Side-chain substitutions in a nanobody against a fungal prolyl isomerase

The target is a fungal peptidyl-prolyl cis-trans isomerase, an enzyme that speeds rotation about the peptide bond preceding proline. The site is a largely nonpolar pocket bordered by loops and a helix rich in lysine and arginine.

Target sequence: MDLPENWVIRHSRTYNKDYYFNTVTKESRWDAPIPPNDVERVRASHLLVKSKDSRRPSSWREEHITRTKEEALEILKEYQHKIESGQETLSALATHFSDCSSAKRGGDLGYFERGQMQKPFEDATFALQVGELSKPVWTDSGVHLILRTA

Starting nanobody sequence: QVQLVESGGGLVQAGGSLRLSCAASGLTADGAIVAWFRRAPGKEREFVAAIETLEDSTYYADSVKGRFTISRDHAKNTVSLQMNSLRPEDTAVYYCAATRNVIDFDPDDEGDYSYWGQGTRVTVSA

The predicted pose of the binder on its target:
């Protein structure tokens, strides 16, 4: 169970029951304190490879994208291999090769909450730990590698 | 819930200036794109300017470049459009638009924006 900062689980002998305790404020609760007064956010960078079937088959790199989905995935997997082997960083590859305009920021998208990005992208990102690179993720825009940075 | 409220429209003579503001509630300060679009009488809505709020990168339609400046007030979380050297063809209803869904984004494409204001009217008299 993930607890917000400064919260721990303690046991009440009087009620024979566990409760939640804030070590700083000294507040006690029977139900888990929810970090949603801290809005759940992530920060991520990504690299997007589009295909002819993407919702917008063009980018700053290429006015008319003609590659197939299968070719786009193969290109992305080559980038994945380079990143996982330590040959390149996602930021460096995204700067040169991402079909998203975030390429000018090394693929950095900043912080976002649930409900803001395309659903497959959101779900993949929130499932990552900080520093973790995703497997290839498909959206209507194309196929992505996602690095959670915060 | 995200809400966008435009202000600053009005009547001005050609060569004059106006400053439009867009107040965004429910939109985080970082990781969004905020833009101005306009619709002149009898015409389709067209892109004017956009600002990306992570690094304050700006984008302009060719027709306004050098005359209009988009900027962000970090303290107030507002986006402004300073319109100088106004011409009669700048007469339009100006709309603020925004999106946080930036993974496949074109500042010129109104279909990429999720949130829209009601618009503020700008009239430039000859």
């Amino acid at each position: 169970m993930d607890l917000p900062e400064n919260w721990v689980i303690r046991h009440s002998r009087t009620y024979n029951k566990d409760y939640y305790f804030n070590t700083v404020t000294k507040e006690s609760r029977w139900d888990a304190p929810i970090p949603p007064n801290d809005v759940e956010r992530v920060r991520a960078s990504h690299l997007l490879v589009k295909s002819k079937d993407s919702r917008r088959p063009s980018s700053w790199r290429e006015e008319h994208i003609t590659r197939t989905k299968e070719e786009a995935l193969e290109i992305l997997k080559e980038y994945q291999h380079k990143i996982e082997s330590g040959q390149e960083t996602l930021s460096a590859l995204a700067t040169h090769f991402s079909d998203c305009s975030s390429a000018k920021r090394g693929g950095d998208l900043g912080y976002f909450e649930r409900g803001q990005m395309q659903k497959p992208f959101e779900d993949a990102t929130f499932a990552l730990q900080v520093g973790e690179l995703s497997k290839p993720v498909w959206t209507d825009s194309g196929v992505h590698l996602i690095l959670r940075t915060a | 819930q995200v809400q966008l409220v435009e202000s600053g429209g009005g009547l001005v003579q050609a060569g004059g200036s106006l400053r439009l503001s867009c107040a965004a509630s429910g939109l985080t300060a970082d990781g969004a794109i905020v833009a101005w679009f306009r619709r002149a009488p009898g015409k389709e809505r067209e892109f004017v300017a956009a600002i990306e709020t992570l690094e304050d990168s700006t984008y302009y339609a060719d027709s306004v470049k050098g005359r209009f400046t988009i900027s962000r007030d970090h303290a107030k979380n507002t986006v402004s459009l300073q319109m100088n050297s106004l011409r009669p063809e700048d007469t339009a209803v100006y709309y603020c638009a925004a999106t946080r869904n930036v993974i496949d984004f074109d500042p010129d494409d109104e279909g990429d924006y999720s949130y829209w204001g009601q618009g503020t009217r700008v009239t430039v008299s000859a």

Residues are numbered sequentially along each chain, without an antibody numbering scheme. All structures and outcomes here come from computed predictions of the interface, and none is measured.

At the start, the binder's CDR3 loop places Ile103 in the pocket, against target His46, Leu109, Met117, Gln118, Phe121 and His144. Binder Asp104 forms salt bridges with target Lys50, Arg55 and Arg56, while CDR2 rests on target Arg105. Each variant is built on, and compared with, the best design so far, called the template.

1. What happens with Asn101Thr and Asp104Val in CDR3? Computed binding goes down sharply. Binder Asn101 only grazes target Gln116, Met117 and Gln118, whereas Asp104 has its salt bridges and a hydrogen bond to target Ser141. A valine side chain can supply neither, which is the likelier cause, but the variant has no reliable modelled position and the substitutions are not separated.

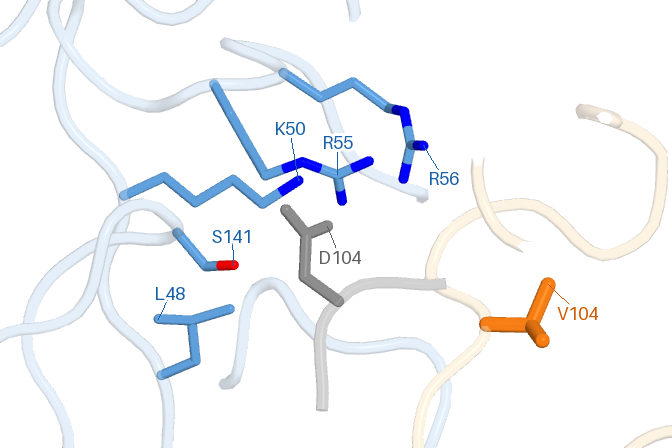
Asp104Val, with the variant laid onto the template's pose near target Lys50, Arg55, Arg56 and Ser141, shows the old side chain in gray, the new one in orange and target residues in blue. Each close-up shows one of several predicted models, with close polar atoms joined by dashes; some don't hold up in repeat predictions, and the text doesn't count them.

2. How does the binder fare with Leu54Tyr, Asp104Tyr and Asp112Trp? It comes out far behind in the prediction. In the template, CDR2 Leu54 lies against target Arg105 and Gly110, and both CDR3 aspartates pair with target Arg55 and Arg56. The new contacts are uncertain, but replacing acids with bulky rings plausibly spoils the match to this positive patch.

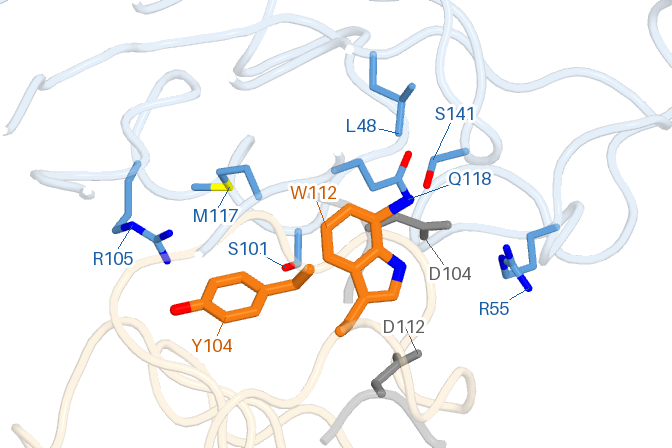
Asp104Tyr and Asp112Trp are shown with target residues including Arg55, Arg105, Met117 and Ser141.

3. What follows from Glu55Trp, Asp104Trp and Asp112Glu? The combination is expected to reduce affinity greatly. Binder Glu55, in CDR2, leans on target Arg105 in the template, and the variant cannot be placed with confidence. Glutamate preserves the charge at binder position 112, so suspicion falls more on the tryptophans, each of which removes an acid beside basic target residues.

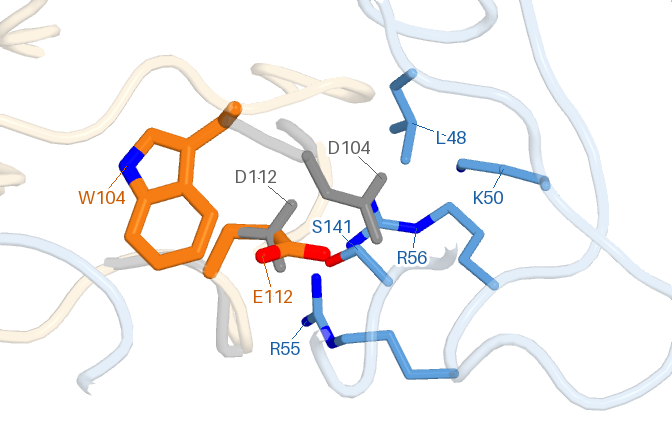
Asp104Trp and Asp112Glu are overlaid on the template's pose with target Lys50, Arg55, Arg56 and Ser141.

4. What do Gly31Val, Leu54Tyr and Asn101Tyr do together? They are predicted to diminish binding. In CDR1, Gly31 brushes target Leu109, while valine finds no steady partner. Binder Tyr54 keeps the contact with target Arg105 but not Gly110, and Tyr101 remains at the margin of the interface. The binder also shifts, taking its Arg100 off target Gln116 and its Ile103 off target Gln118. The added bulk seems to displace the loops without adding useful packing.

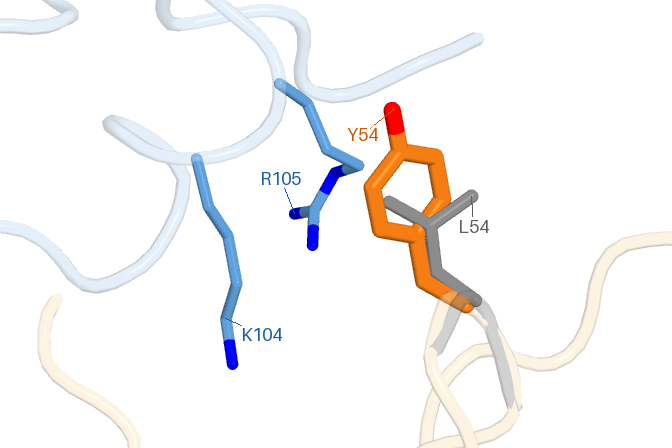
Leu54Tyr appears with target Lys104 and Arg105, the old binder laid onto the new pose.

5. Where does the pair Glu52Tyr and Asp104Tyr land? It comes out far behind the template in the prediction. Binder Glu52, in CDR2, forms a salt bridge with target Arg105, so this variant removes acids facing separate basic patches. No dependable arrangement of the complex emerges, and either loss could contribute.

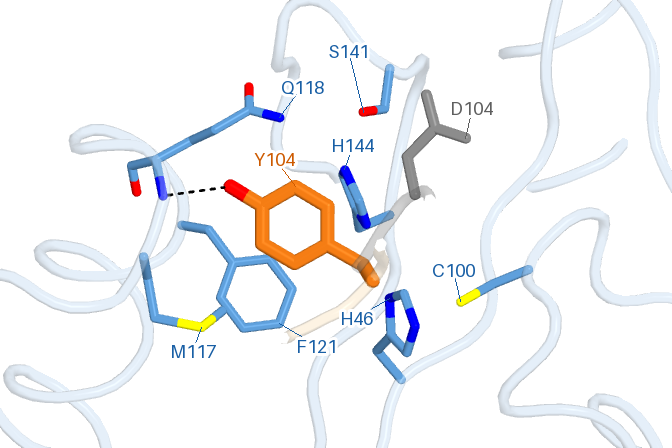
Asp104Tyr is drawn with target residues including His46, Met117, Phe121 and Ser141.

6. What is the effect of Tyr59Glu with Ile103Asn? Computed binding drops steeply. Binder Tyr59, in CDR2, only skims target Lys104, while Ile103 fills the pocket. Asparagine is close to isoleucine in size, but its amide is costly to bury among nonpolar groups. That is a reasonable explanation, although the modelled complex is too uncertain to confirm it.

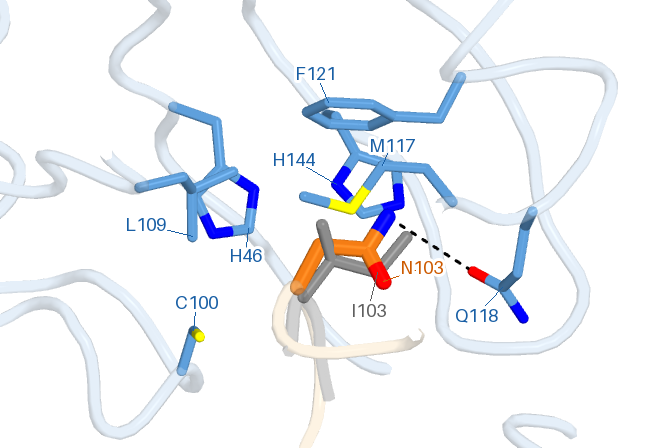
Ile103Asn is shown with target His46, Leu109, Met117, Phe121 and their neighbours.

7. What does Asp104Tyr do alone? It is predicted to diminish binding severely, and leaves the binder without a trustworthy placement. The aspartate combines salt bridges to target Lys50, Arg55 and Arg56 with backbone hydrogen bonds to both arginines and a hydrogen bond to Ser141. This substitution is sufficient for a large loss, probably because a big neutral ring cannot stand in for a compact carboxylate.

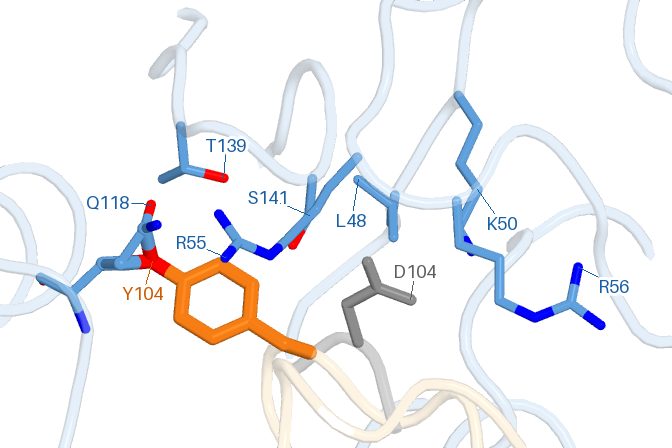
Asp104Tyr appears with target residues including Lys50, Arg55, Arg56 and Ser141.

8. And Ile103Gly on its own? A large reduction in affinity is expected. Glycine has no side chain to set against target Leu109, Met117, Phe121 and the pocket histidines, and the prediction settles on no convincing complex. An empty pocket is the simplest interpretation, though a more flexible CDR3 may add to the cost.

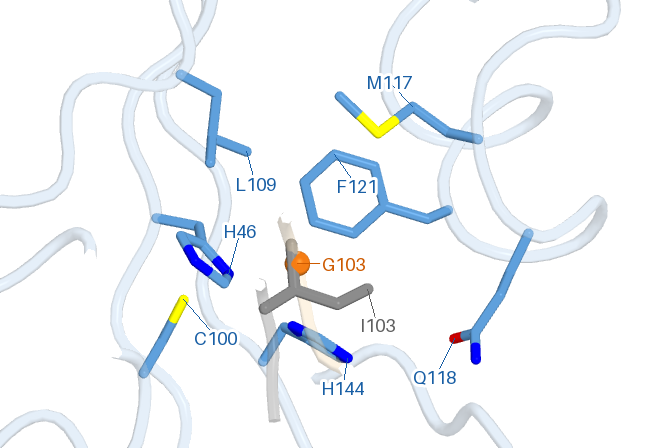
Ile103Gly is drawn with target residues including His46, Leu109, Phe121 and His144.

9. How do Glu55Asp and Asn101Met compare with the template? This variant comes out ahead in the prediction. Binder Asp55 still lies against target Arg105 and now forms a salt bridge with it. Binder Met101 packs against target Gln118, which the asparagine hardly reaches, while Ile103 gives up that contact. In CDR1, Thr28 gains hydrogen bonds to target Arg41, Glu113 and Gln116. Either substitution could be responsible, and both pass into the new template.

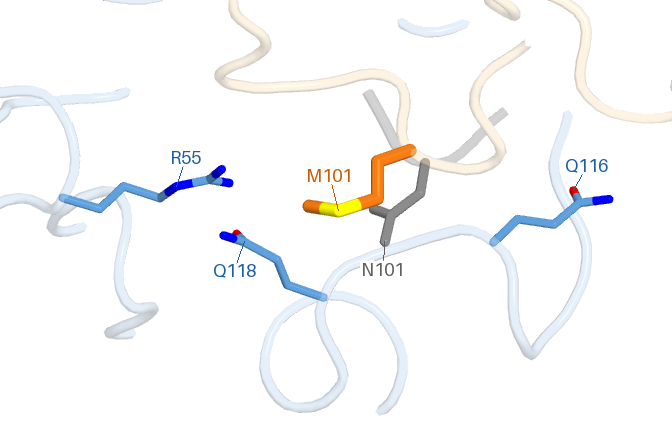
Asn101Met is shown with target Arg55, Gln116 and Gln118, the old binder laid onto the new pose.

10. What comes of Asp55Leu, Tyr59Leu and Val102Tyr? Computed binding goes down by a wide margin. Leucine cannot keep the salt bridge from binder position 55 to target Arg105, and tyrosine may be too large where CDR3 Val102 meets target Met117. Binder Tyr59 has only a faint contact with target Lys104 to lose. Without a credible structure for the variant, these remain inferences.

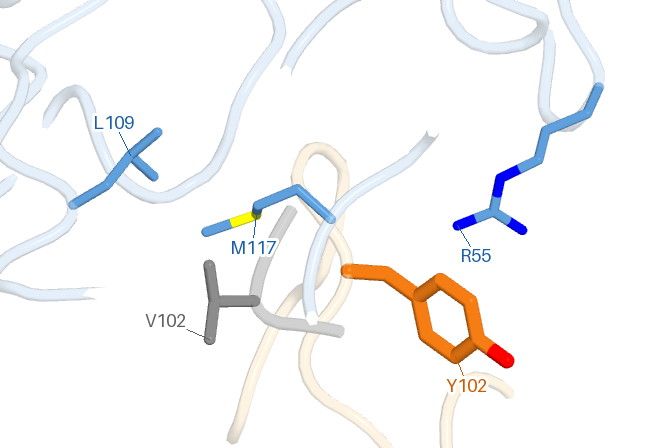
Val102Tyr appears with target Arg55, Leu109 and Met117.

11. What if Asp30Phe accompanies Asp55Leu? The pair is expected to reduce affinity substantially. In CDR1, Asp30 forms a salt bridge with target Arg41, lies along Gly110 and Tyr111, and hydrogen-bonds to the Tyr111 backbone. Phenylalanine merely rests on that arginine, and binder Leu55 likewise touches target Arg105 without a charge pair. The binder moves, losing its Thr28 hydrogen bonds to target Glu113 and Gln116 and its Glu52 salt bridge to target Lys104. Nonpolar contact appears to be a poor replacement for charge at these arginines.

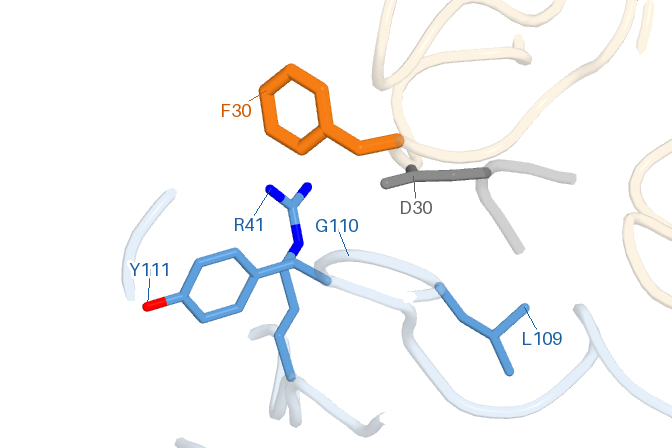
Asp30Phe is drawn with target Arg41, Leu109, Gly110 and Tyr111.

12. How does the design respond to Asp30Tyr and Asp104Leu? It falls far behind in the prediction. The template's Asp30 pairs with target Arg41, and its Asp104 with target Lys50 and Arg55. The variant's position on the target is unresolved. Leucine is branched much like aspartate, which hints that shape is not enough at binder position 104, but the CDR1 change may share the blame.

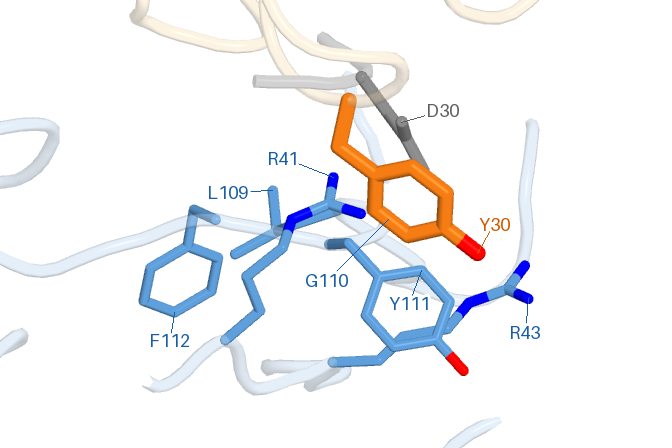
Asp30Tyr is overlaid on the template's pose with target residues including Arg41, Arg43 and Tyr111.

13. What results from Ile103Ser and Asp112Glu? Computed binding goes down. Binder Ile103 touches target His46, Cys100, Leu109, Met117 and Phe121 in this template, and serine reaches only Phe121. Binder Glu112 retains the salt bridges to target Arg55 and Arg56, so the underfilled pocket is the more probable cause. Elsewhere, binder Thr28 loses its hydrogen bonds, and gains such as a salt bridge from binder Arg100 to target Glu113 apparently do not compensate.

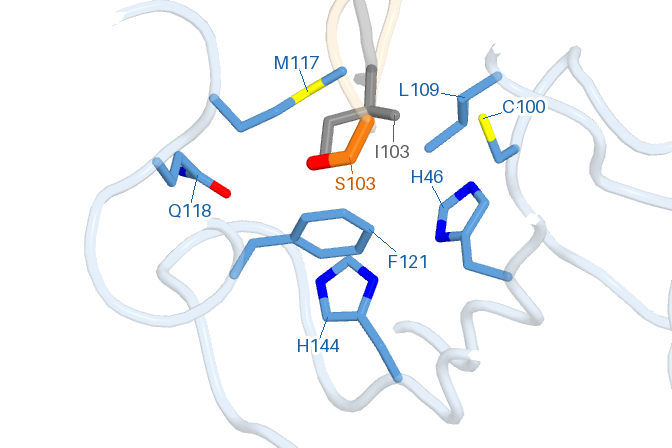
Ile103Ser is shown with target residues including His46, Cys100, Leu109, Met117 and Phe121.

14. What does the single substitution Asp55Tyr bring? It is predicted to boost binding, and the variant becomes the template. Binder Tyr55 gives up the salt bridge to target Arg105 but still lies against it, and adds packing and a hydrogen bond to target Asp108. Nearby, binder Glu52 settles against target Arg105, and binder Thr58 and Tyr59 engage target Lys104, although Thr28 in CDR1 loses its hydrogen bonds. Charge is thus not essential at position 55, perhaps because a ring with a hydroxyl can serve both the arginine and the aspartate.

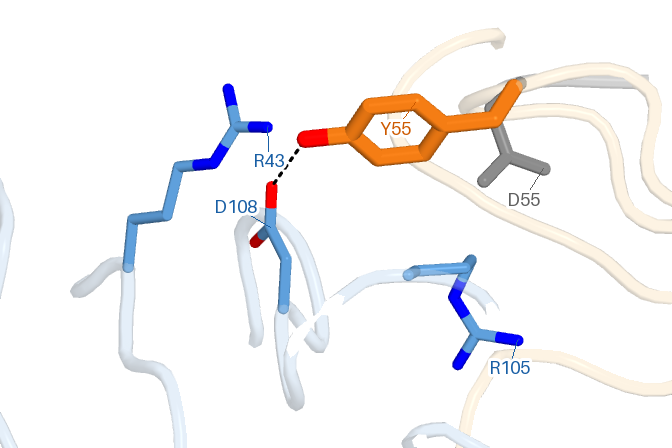
Asp55Tyr appears with target Arg43, Arg105 and Asp108, the old binder laid onto the new pose.

15. What about Tyr55Asp, Arg100Gln and Met101Asn? Together they are expected to enhance affinity, and all are carried into the template. Binder Asp55 trades the contacts with target Asp108 for salt bridges to Lys104 and Arg105. Binder Gln100 stays against target Gln116 but lacks the arginine's salt bridge to target Glu113. Where binder Met101 lies on target Arg105 and Leu109, asparagine lies on Met117, with a backbone hydrogen bond to Gln116 in both cases. The binder shifts, so that CDR2 loses some contacts while its CDR1 Thr28 reaches target Ile34, Arg41 and Glu113. Positions 55 and 101 return to residues they have held before, which makes Gln100 a plausible contributor, perhaps by removing positive charge near a basic surface, but no variant isolates it.

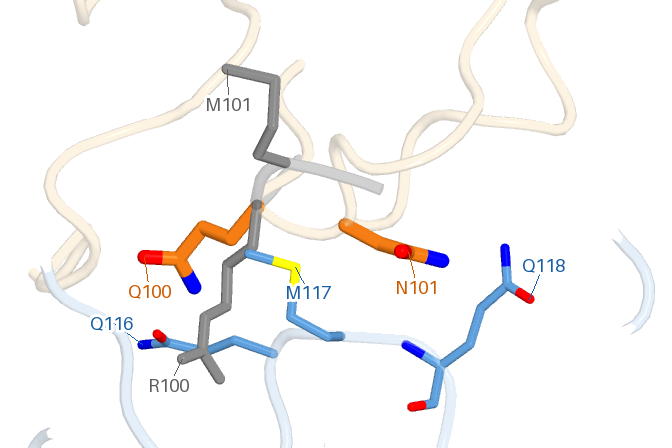
Met101Asn and Arg100Gln are drawn with target Gln116, Met117 and Gln118, the old binder laid onto the new pose.

16. How do Thr28Tyr, Ile103Leu and Asp104Gln play out? They are predicted to diminish binding greatly. Binder Tyr28 loses the threonine's hydrogen bonds and scarcely meets target Arg41, and neighbouring Ala29 and Asp30 lose their packing on target Phe112 and salt bridge to target Arg41, respectively. Binder Leu103 still occupies the pocket. Binder Gln104 touches target Arg55 and hydrogen-bonds to Gln118, but forms no salt bridges. The lost polar contacts look like the main cost.

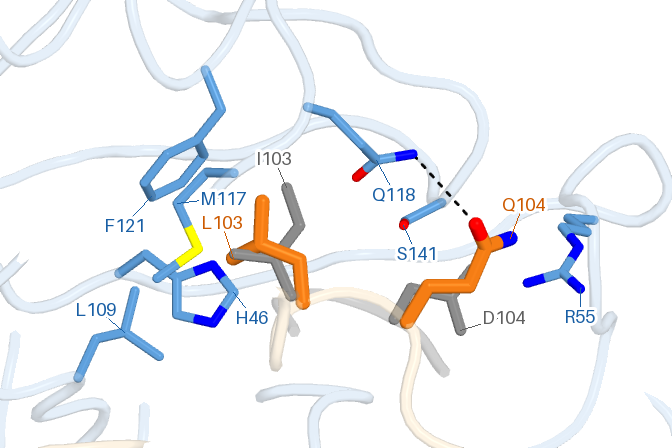
Ile103Leu and Asp104Gln are shown with target residues including Arg55, Leu109, Gln118 and Phe121.

17. What does Ile103Leu do by itself? Computed binding is essentially unchanged, and the template keeps isoleucine. Leucine contacts target His46, Leu109, Gln118 and Phe121 as before, and exchanges His144 for Met117. Contacts from binder Thr28 to target Ile34 and from framework Arg72 to target Asp31 disappear at no evident cost. The pocket seems to accept either aliphatic shape, which points to the other substitutions for the previous variant's loss.

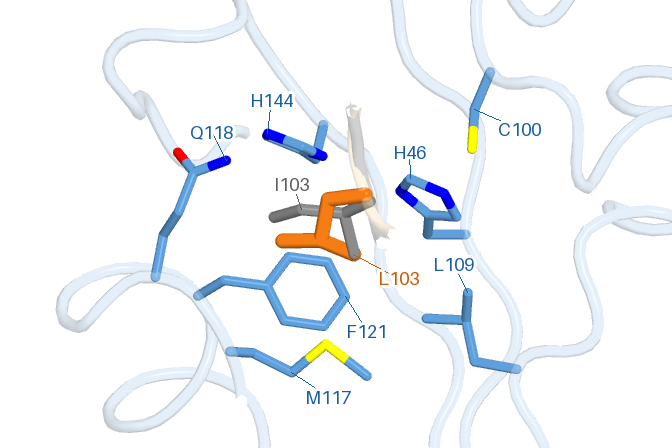
Ile103Leu appears with target residues including His46, Leu109, Met117, Phe121 and His144.

The best design overall is variant 15, which differs from the start by Glu55Asp and Arg100Gln. It comes out far ahead of the start in the prediction, and its interface is modelled with confidence.

Final sequence: QVQLVESGGGLVQAGGSLRLSCAASGLTADGAIVAWFRRAPGKEREFVAAIETLDDSTYYADSVKGRFTISRDHAKNTVSLQMNSLRPEDTAVYYCAATQNVIDFDPDDEGDYSYWGQGTRVTVSA

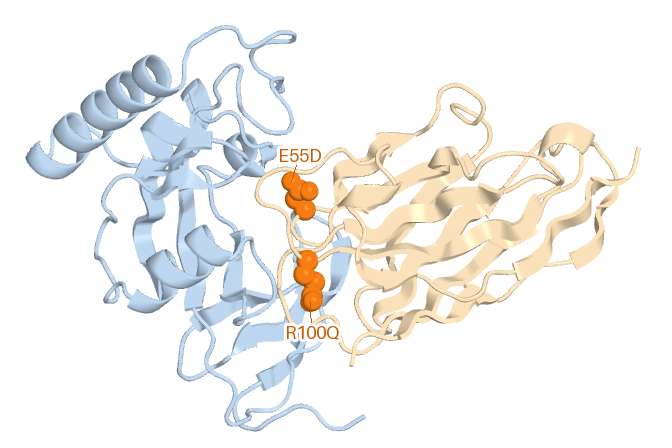
The whole final complex is shown with the target in pale blue, the binder in pale orange and the side chains that differ from the start as orange spheres.

Against this target, the predictions favor a nonpolar anchor surrounded by acids. Binder position 103 needs a side chain that fills the pocket around target Leu109 and Phe121. Isoleucine and leucine serve about equally, whereas glycine falls behind, as do variants containing serine or asparagine. Beside it, binder Asp104 faces the basic patch of target Lys50, Arg55 and Arg56, and every variant replacing it falls far behind, though only tyrosine is tested alone. Binder Asp109 and Asp112 add salt bridges to the same patch.

Around that core, the favored design pairs binder Glu52 and Asp55 with target Lys104 and Arg105, with tyrosine a workable alternative at position 55. It keeps binder Thr28 and Asp30 for polar contacts around target Arg41, and sets the neutral amides of binder Gln100 and Asn101 along target Gln116 and Met117. The predictions argue against emptying the pocket, placing a polar group in it, or trading charge pairs for bulk that makes no compensating polar contact.